# Swapping interface residues in a nanobody against acyl carrier protein

The nanobody covers a mostly helical surface on an acyl carrier protein from Eubacteriales. Methionine, phenylalanine, leucine and isoleucine side chains lie there alongside serines, glutamines, an arginine and several acidic residues. All structures here are computed, as is every verdict on whether a swap strengthens, weakens or maintains binding; nothing is measured.

Target sequence: MSMEKQFKELVSQYCQVSPDNLKGDSRFREDLDFSSLDFMSFLGELEDEFDIELQQERIVNIRTIDEALSMIQDLQEAS

Starting nanobody: EVQLVESGGGVVQPGGSLRLSCAASGSSYLLVIMYWYRQAAGIERELIATIDIFEDTNYVDSVKGRFTISRDNSENTMYLQMNSLRAEDTGLYYCAAKTLYRGIESEYWGQGTLVTVSS

Numbering runs sequentially along each chain, not by an antibody scheme. Every swap is in the nanobody, and each step is made on and compared with the current lead, initially the starting design.

## Step 1: p.Leu100Val

The CDR3 swap p.Leu100Val leaves predicted affinity about the same. Leucine rests against target Leu43 and Gly44, whereas the shorter valine meets target Met40. One nonpolar contact appears to substitute for another, and the starting design remains the current lead.

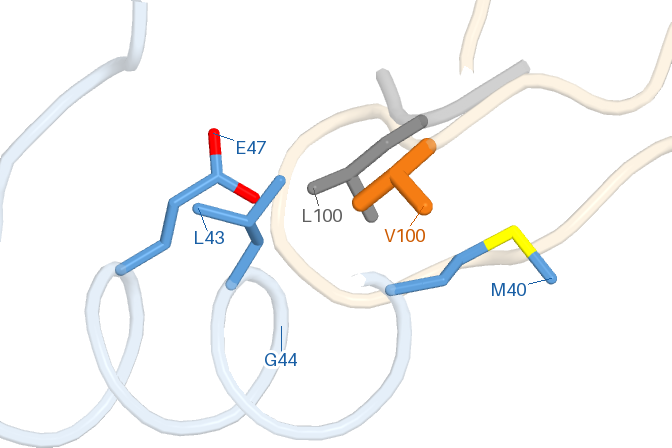
The p.Leu100Val site, with the old side chain in gray, the new one in orange, and target Met40, Leu43, Gly44 and Glu47 in blue. These views use one predicted model apiece and draw its polar contacts as dashes; the description keeps to bonds found in a majority of the models.

## Step 2: p.Leu30Ile, p.Val32Ile and p.Gly103Ser

Together, p.Leu30Ile, p.Val32Ile and p.Gly103Ser are predicted to boost binding. In CDR1, Ile30 keeps leucine's contacts with target Leu54 and Ile59 but drops Gln55 and Gln56. Ile32, a carbon larger than valine, reaches target Ser36 as well as Met40.

In CDR3, Ser103 retains the backbone hydrogen bond to target Glu47 and adds hydrogen bonds to target Asp48 and the Gly44 backbone. This step alone cannot apportion the credit. All three swaps are carried forward.

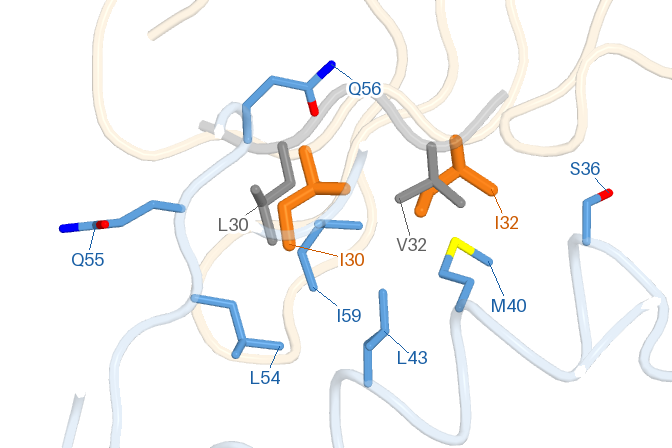
The swaps p.Leu30Ile and p.Val32Ile among target Ser36, Met40, Leu54, Gln56 and Ile59.

## Step 3: p.Ser28Thr, p.Ile30Val and p.Phe54Leu

With p.Ser28Thr, p.Ile30Val and p.Phe54Leu, predicted affinity is far lower. Thr28 loses serine's hydrogen bond to target Glu53, while Val30 still touches target Leu54 and Ile59. In CDR2, Phe54 spans target Arg29, Phe34, Ser35, Ser36 and Phe39, but leucine reaches only Phe39.

Losing the ring is a plausible cause, though the other swaps and contact changes elsewhere in CDR1 and CDR3 may contribute. None of the swaps is kept.

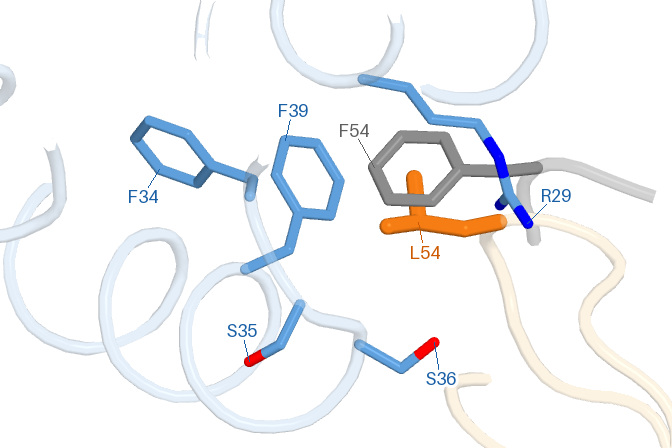
The p.Phe54Leu site beside target Arg29, Phe34, Ser35, Ser36 and Phe39.

## Step 4: p.Lys98Leu

The p.Lys98Leu variant is predicted to bind better. Lysine at this CDR3 position lies against target Leu37 and Met40. Leucine touches only Met40, and the salt bridge from binder Arg102 to target Glu53 disappears.

The gain therefore comes with no added contact. It may reflect removing a charge from nonpolar surroundings, where shedding water is costly. Leu98 joins the current lead.

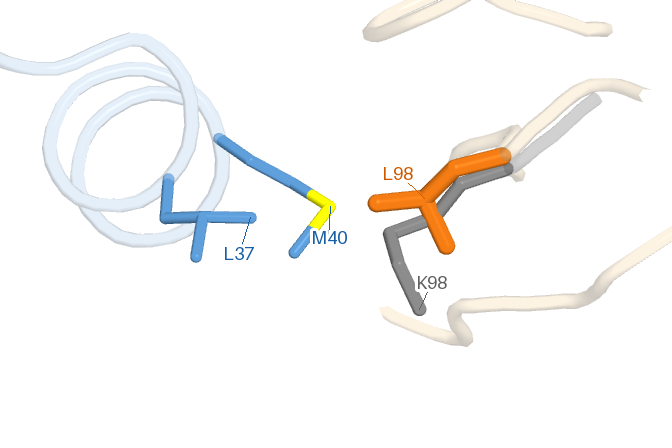
The p.Lys98Leu site with target Leu37 and Met40.

## Step 5: p.Ile32Phe

Introducing p.Ile32Phe is predicted to diminish binding. Isoleucine fits against target Ser36 and Met40, but phenylalanine only grazes Met40, and the nanobody shifts. Binder Ile30 slides from target Leu54 and Ile59 to Gln56 and Val60, while binder Leu31 loses its backbone hydrogen bond to target Gln56. The ring seems too bulky for this spot, so Ile32 stays.

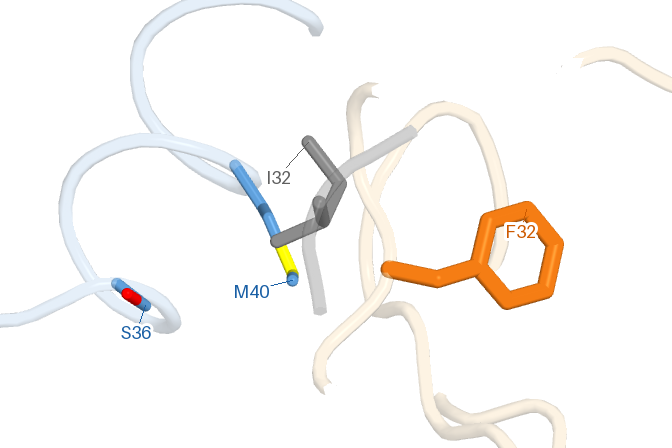
The p.Ile32Phe site with target Ser36 and Met40.

## Step 6: p.Leu31Met, p.Phe54Met and p.Arg102Glu

The combination of p.Leu31Met, p.Phe54Met and p.Arg102Glu is predicted to bind far worse. The variant cannot be placed reliably on the target, so its contacts are unknown.

In the current lead, Leu31 meets target Gln56, Phe54 sits among target Phe28, Phe34 and Phe39, and Arg102 lies against target Glu53. Removing the ring or bringing a negative charge near Glu53 could each hurt, but the effects cannot be separated. The set is dropped.

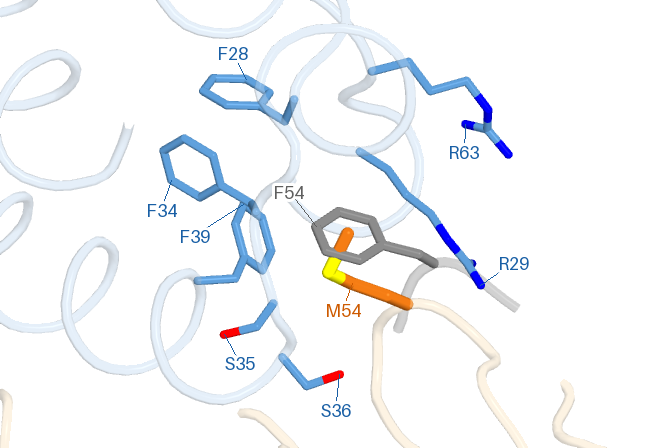
The p.Phe54Met site with target Phe28, Arg29, Phe34, Ser36 and Phe39.

## Step 7: p.Ser103Gly

The reversion p.Ser103Gly is predicted to preserve binding. Glycine loses the hydrogen bond to the target's Gly44 backbone but keeps its own backbone bond to target Glu47, and binder Arg102 regains its salt bridge with target Glu53. The serine hydroxyl looks dispensable in this background. With no gain from the swap, the current lead keeps Ser103.

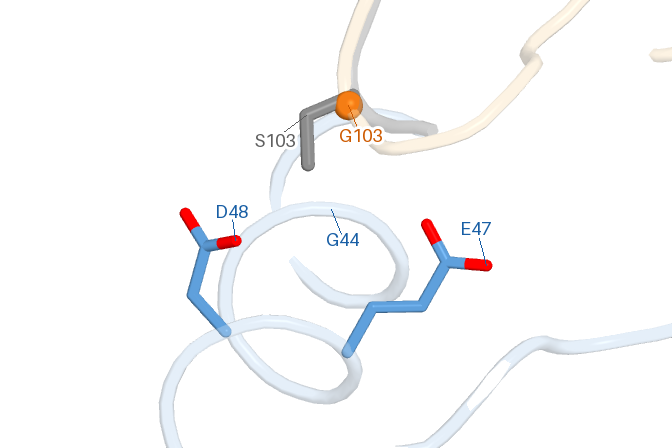
The p.Ser103Gly site beside target Gly44, Glu47 and Asp48.

## Step 8: p.Leu31Ser

Predicted affinity is essentially unchanged by p.Leu31Ser. Serine gives up leucine's packing against target Gln56 but holds the backbone hydrogen bond to it. This suggests that the position works mainly through its main chain. The current lead retains Leu31.

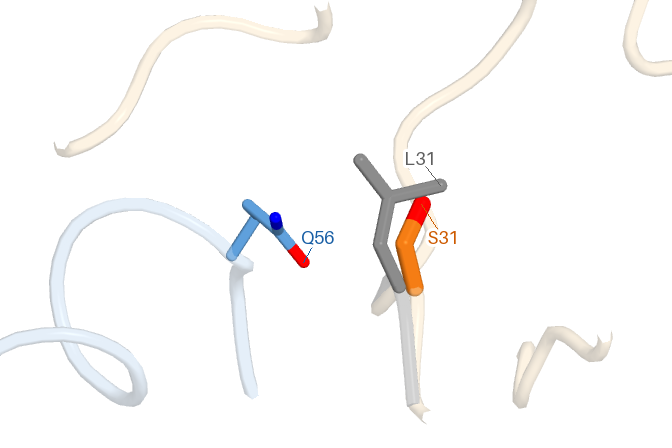
The p.Leu31Ser site next to target Gln56.

## Step 9: p.Ile32Leu

The swap p.Ile32Leu is predicted to diminish binding sharply. Leucine still meets target Met40 but loses Ser36, and binder Leu100 also comes away from Met40.

Because the two side chains are isomers, shape is the likely issue. Isoleucine branches next to the backbone and may fill space that leucine, branching farther out, cannot. The swap is discarded.

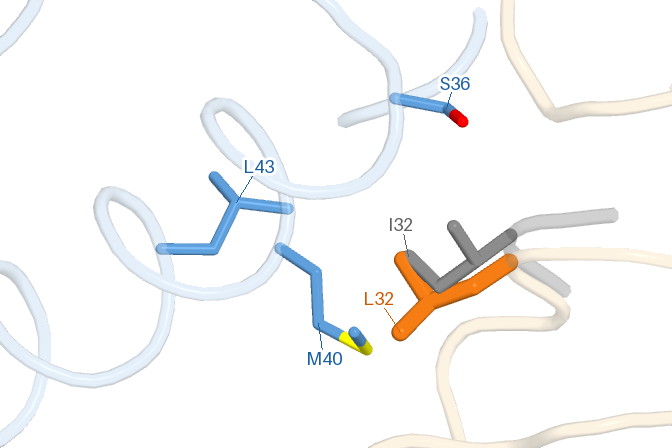
The p.Ile32Leu site with target Ser36, Met40 and Leu43.

## Step 10: p.Ile30Leu, p.Glu55Tyr and p.Ser103Gly

For p.Ile30Leu, p.Glu55Tyr and p.Ser103Gly combined, predicted affinity is lower. Leu30 spreads onto target Gln55 and Gln56 while keeping Leu54 and Ile59. Binder Glu55 only skims target Arg63, and tyrosine finds no lasting partner. Gly103 is left in faint contact with target Gly44 and Glu47, without serine's hydrogen bonds.

Glycine alone is neutral in step 7, which points toward the other swaps or their combination. The current lead is unchanged.

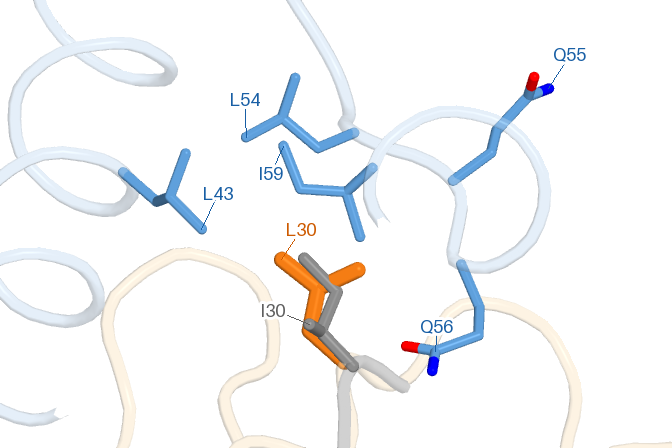
The p.Ile30Leu site with target Leu43, Leu54, Gln55, Gln56 and Ile59.

## Step 11: p.Asp56Asn

With p.Asp56Asn in CDR2, the nanobody is predicted to bind worse. Aspartate forms a salt bridge with target Arg29, which the similarly sized but neutral asparagine hardly contacts. The charge therefore seems to matter, and the return of the bridge from binder Arg102 to target Glu53 does not make up for it. Asp56 is retained.

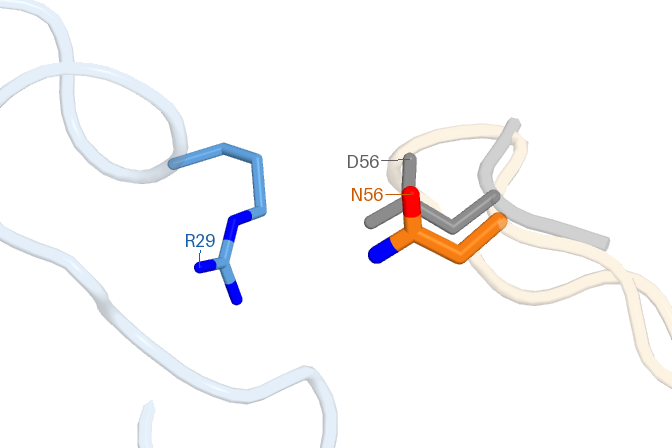
The p.Asp56Asn site next to target Arg29.

## Step 12: p.Phe54Leu

On its own, p.Phe54Leu gives a far lower predicted affinity. Leucine keeps target Ser36 and Phe39 but loses Phe28, Arg29 and Phe34. Farther away, binder Ile32 leaves target Ser36, and binder Leu98 and Leu100 leave target Met40. New contacts from binder Ile30 and Asp52 do not compensate.

Being nonpolar is apparently insufficient here, and a broad, flat ring probably suits the target's aromatic cluster better. This swap could account for much of the loss in step 3, and it is not kept.

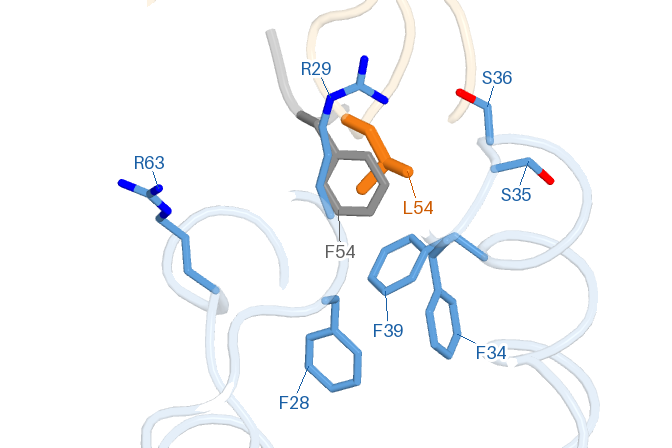
The p.Phe54Leu site among target Phe28, Arg29, Phe34, Ser36 and Phe39.

## Step 13: p.Ile30Glu

The p.Ile30Glu variant is predicted to bind much worse. Isoleucine's contacts with target Leu54 and Ile59 vanish. Glutamate makes a main-chain hydrogen bond with the target's Gln56 backbone, but its charge lies near target Glu47 and Glu53.

The nanobody repositions, taking its Ile32 off target Ser36 and Met40. Lost nonpolar packing and charge repulsion probably both contribute. Ile30 stays.

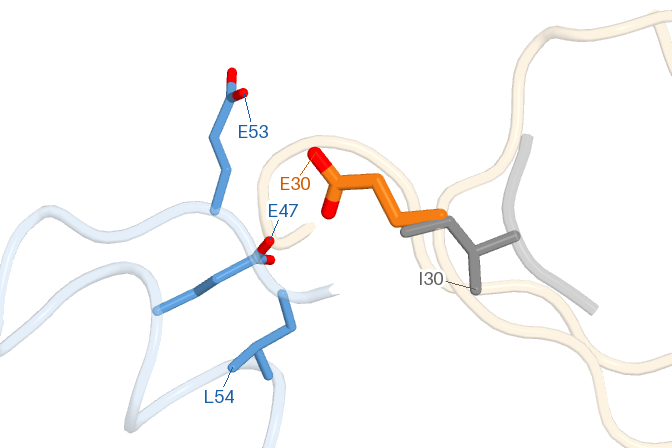
The p.Ile30Glu site near target Glu47, Glu53 and Leu54, with the old binder laid onto the new pose.

## Step 14: p.Ile30Leu

Taken alone, p.Ile30Leu is predicted to diminish binding. Leucine touches target Gln55 and Gln56 in addition to Leu54 and Ile59, so a wider footprint does not ensure a better design. Isoleucine may simply fit the nonpolar pair more snugly. The result suggests that position 30 contributes to both the gain in step 2 and the loss in step 10. The current lead keeps isoleucine.

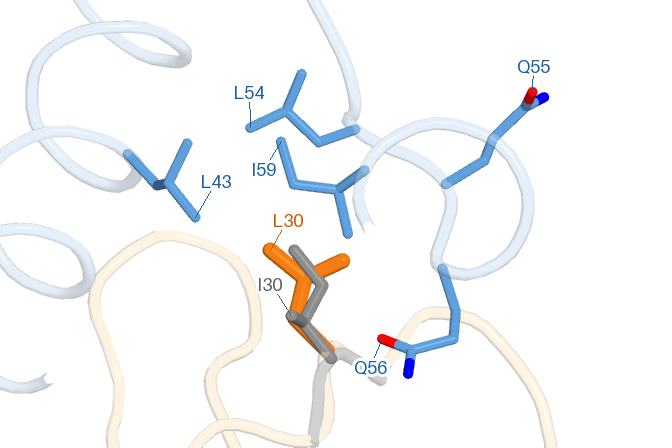
The p.Ile30Leu site beside target Leu43, Leu54, Gln55, Gln56 and Ile59.

## Step 15: p.Phe54Asp

Predicted affinity is far lower after p.Phe54Asp. No trustworthy bound arrangement emerges, so only the old contacts offer a clue. Aspartate would put a small, charged group where the ring meets target Phe28, Phe34 and Phe39, and nearby target Arg29 apparently cannot offset that mismatch. Phe54 remains.

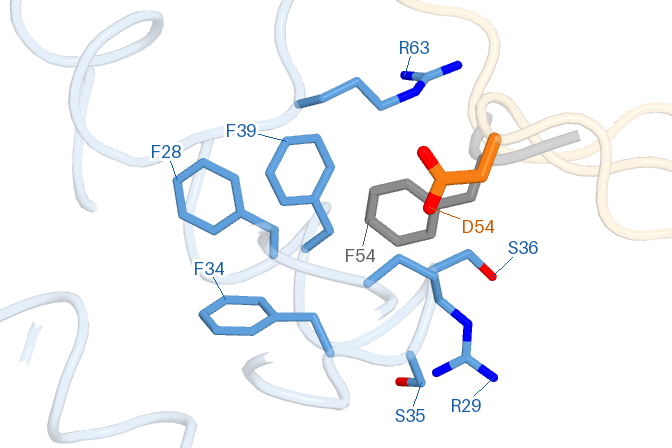
The p.Phe54Asp variant laid onto the earlier design's pose, with target Phe28, Arg29, Phe34, Ser36 and Phe39.

## Step 16: p.Glu105Pro

The CDR3 swap p.Glu105Pro is predicted to boost binding. Both residues lean on target Met40, and binder Arg102 recovers its salt bridge with target Glu53. That bridge also appears in steps 7 and 11 without a net gain, so the contacts do not fully explain the result.

Proline may stiffen the loop, and it removes a charge beside Met40, as the swap in step 4 does. Pro105 enters the current lead.

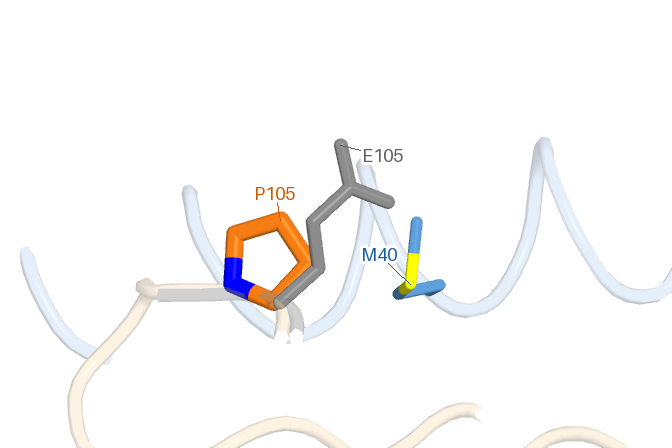
The p.Glu105Pro site next to target Met40.

## Step 17: p.Ile32Val, p.Asp52Lys and p.Tyr101Phe

A variant carrying p.Ile32Val, p.Asp52Lys and p.Tyr101Phe is predicted to bind far worse. Val32 keeps target Met40 but loses Ser36, Lys52 touches target Ser36 as aspartate does, and Phe101 settles more closely against target Glu53.

Binder Ile53, Phe54 and Asp56 gain contacts with target Ser36. However, the salt bridges to target Arg29 and Glu53 break, and binder Leu100 leaves target Leu43. The charge reversal may rearrange CDR2, although no swap is isolated. None is carried forward.

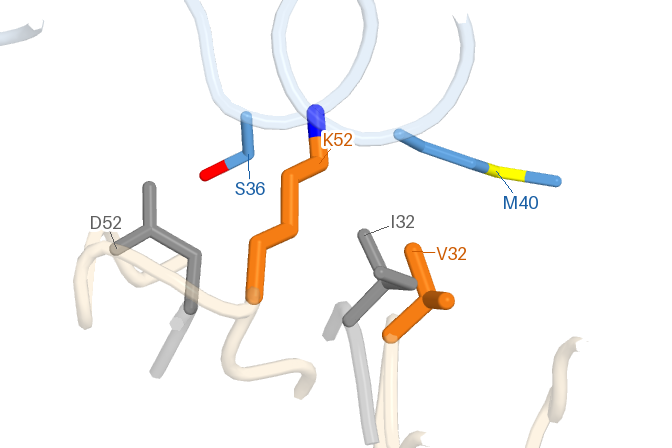
The swaps p.Ile32Val and p.Asp52Lys with target Ser36 and Met40.

## The resulting design

The best design overall is the lead from step 16, carrying p.Leu30Ile, p.Val32Ile, p.Lys98Leu, p.Gly103Ser and p.Glu105Pro. It is predicted to bind far better than the starting nanobody, and its interface is modelled with confidence.

Final sequence: EVQLVESGGGVVQPGGSLRLSCAASGSSYILIIMYWYRQAAGIERELIATIDIFEDTNYVDSVKGRFTISRDNSENTMYLQMNSLRAEDTGLYYCAALTLYRSIPSEYWGQGTLVTVSS

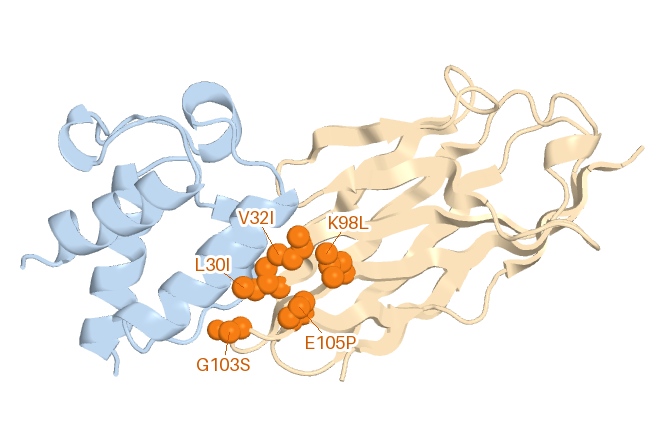
The whole final complex, with the target in pale blue, the nanobody in pale orange and the side chains that differ from the start as orange spheres.

## What this target wants from a binder

The predictions favor phenylalanine at binder position 54, set among target Phe28, Phe34 and Phe39, with a negative charge at binder position 56 to pair with target Arg29. In CDR1 they favor isoleucine at position 30, against target Leu43, Leu54 and Ile59, and at position 32, against target Ser36 and Met40. Around Met40, uncharged binder residues fare better, with leucine at 98 and proline at 105 preferred to lysine and glutamate.

Binder positions 31 and 103 tolerate smaller residues, probably because their backbone hydrogen bonds to target Gln56 and Glu47 can survive, and position 100 accepts valine as well as leucine. The salt bridge from binder Arg102 to target Glu53 comes and goes without tracking predicted affinity.

The predictions argue against replacing the binder's ring at 54 with leucine or aspartate, neutralizing Asp56, or putting an acid at 30, near target Glu47 and Glu53. They also disfavor phenylalanine at 32 and leucine at either 30 or 32, where a side chain appears to need a matching shape as well as nonpolar character.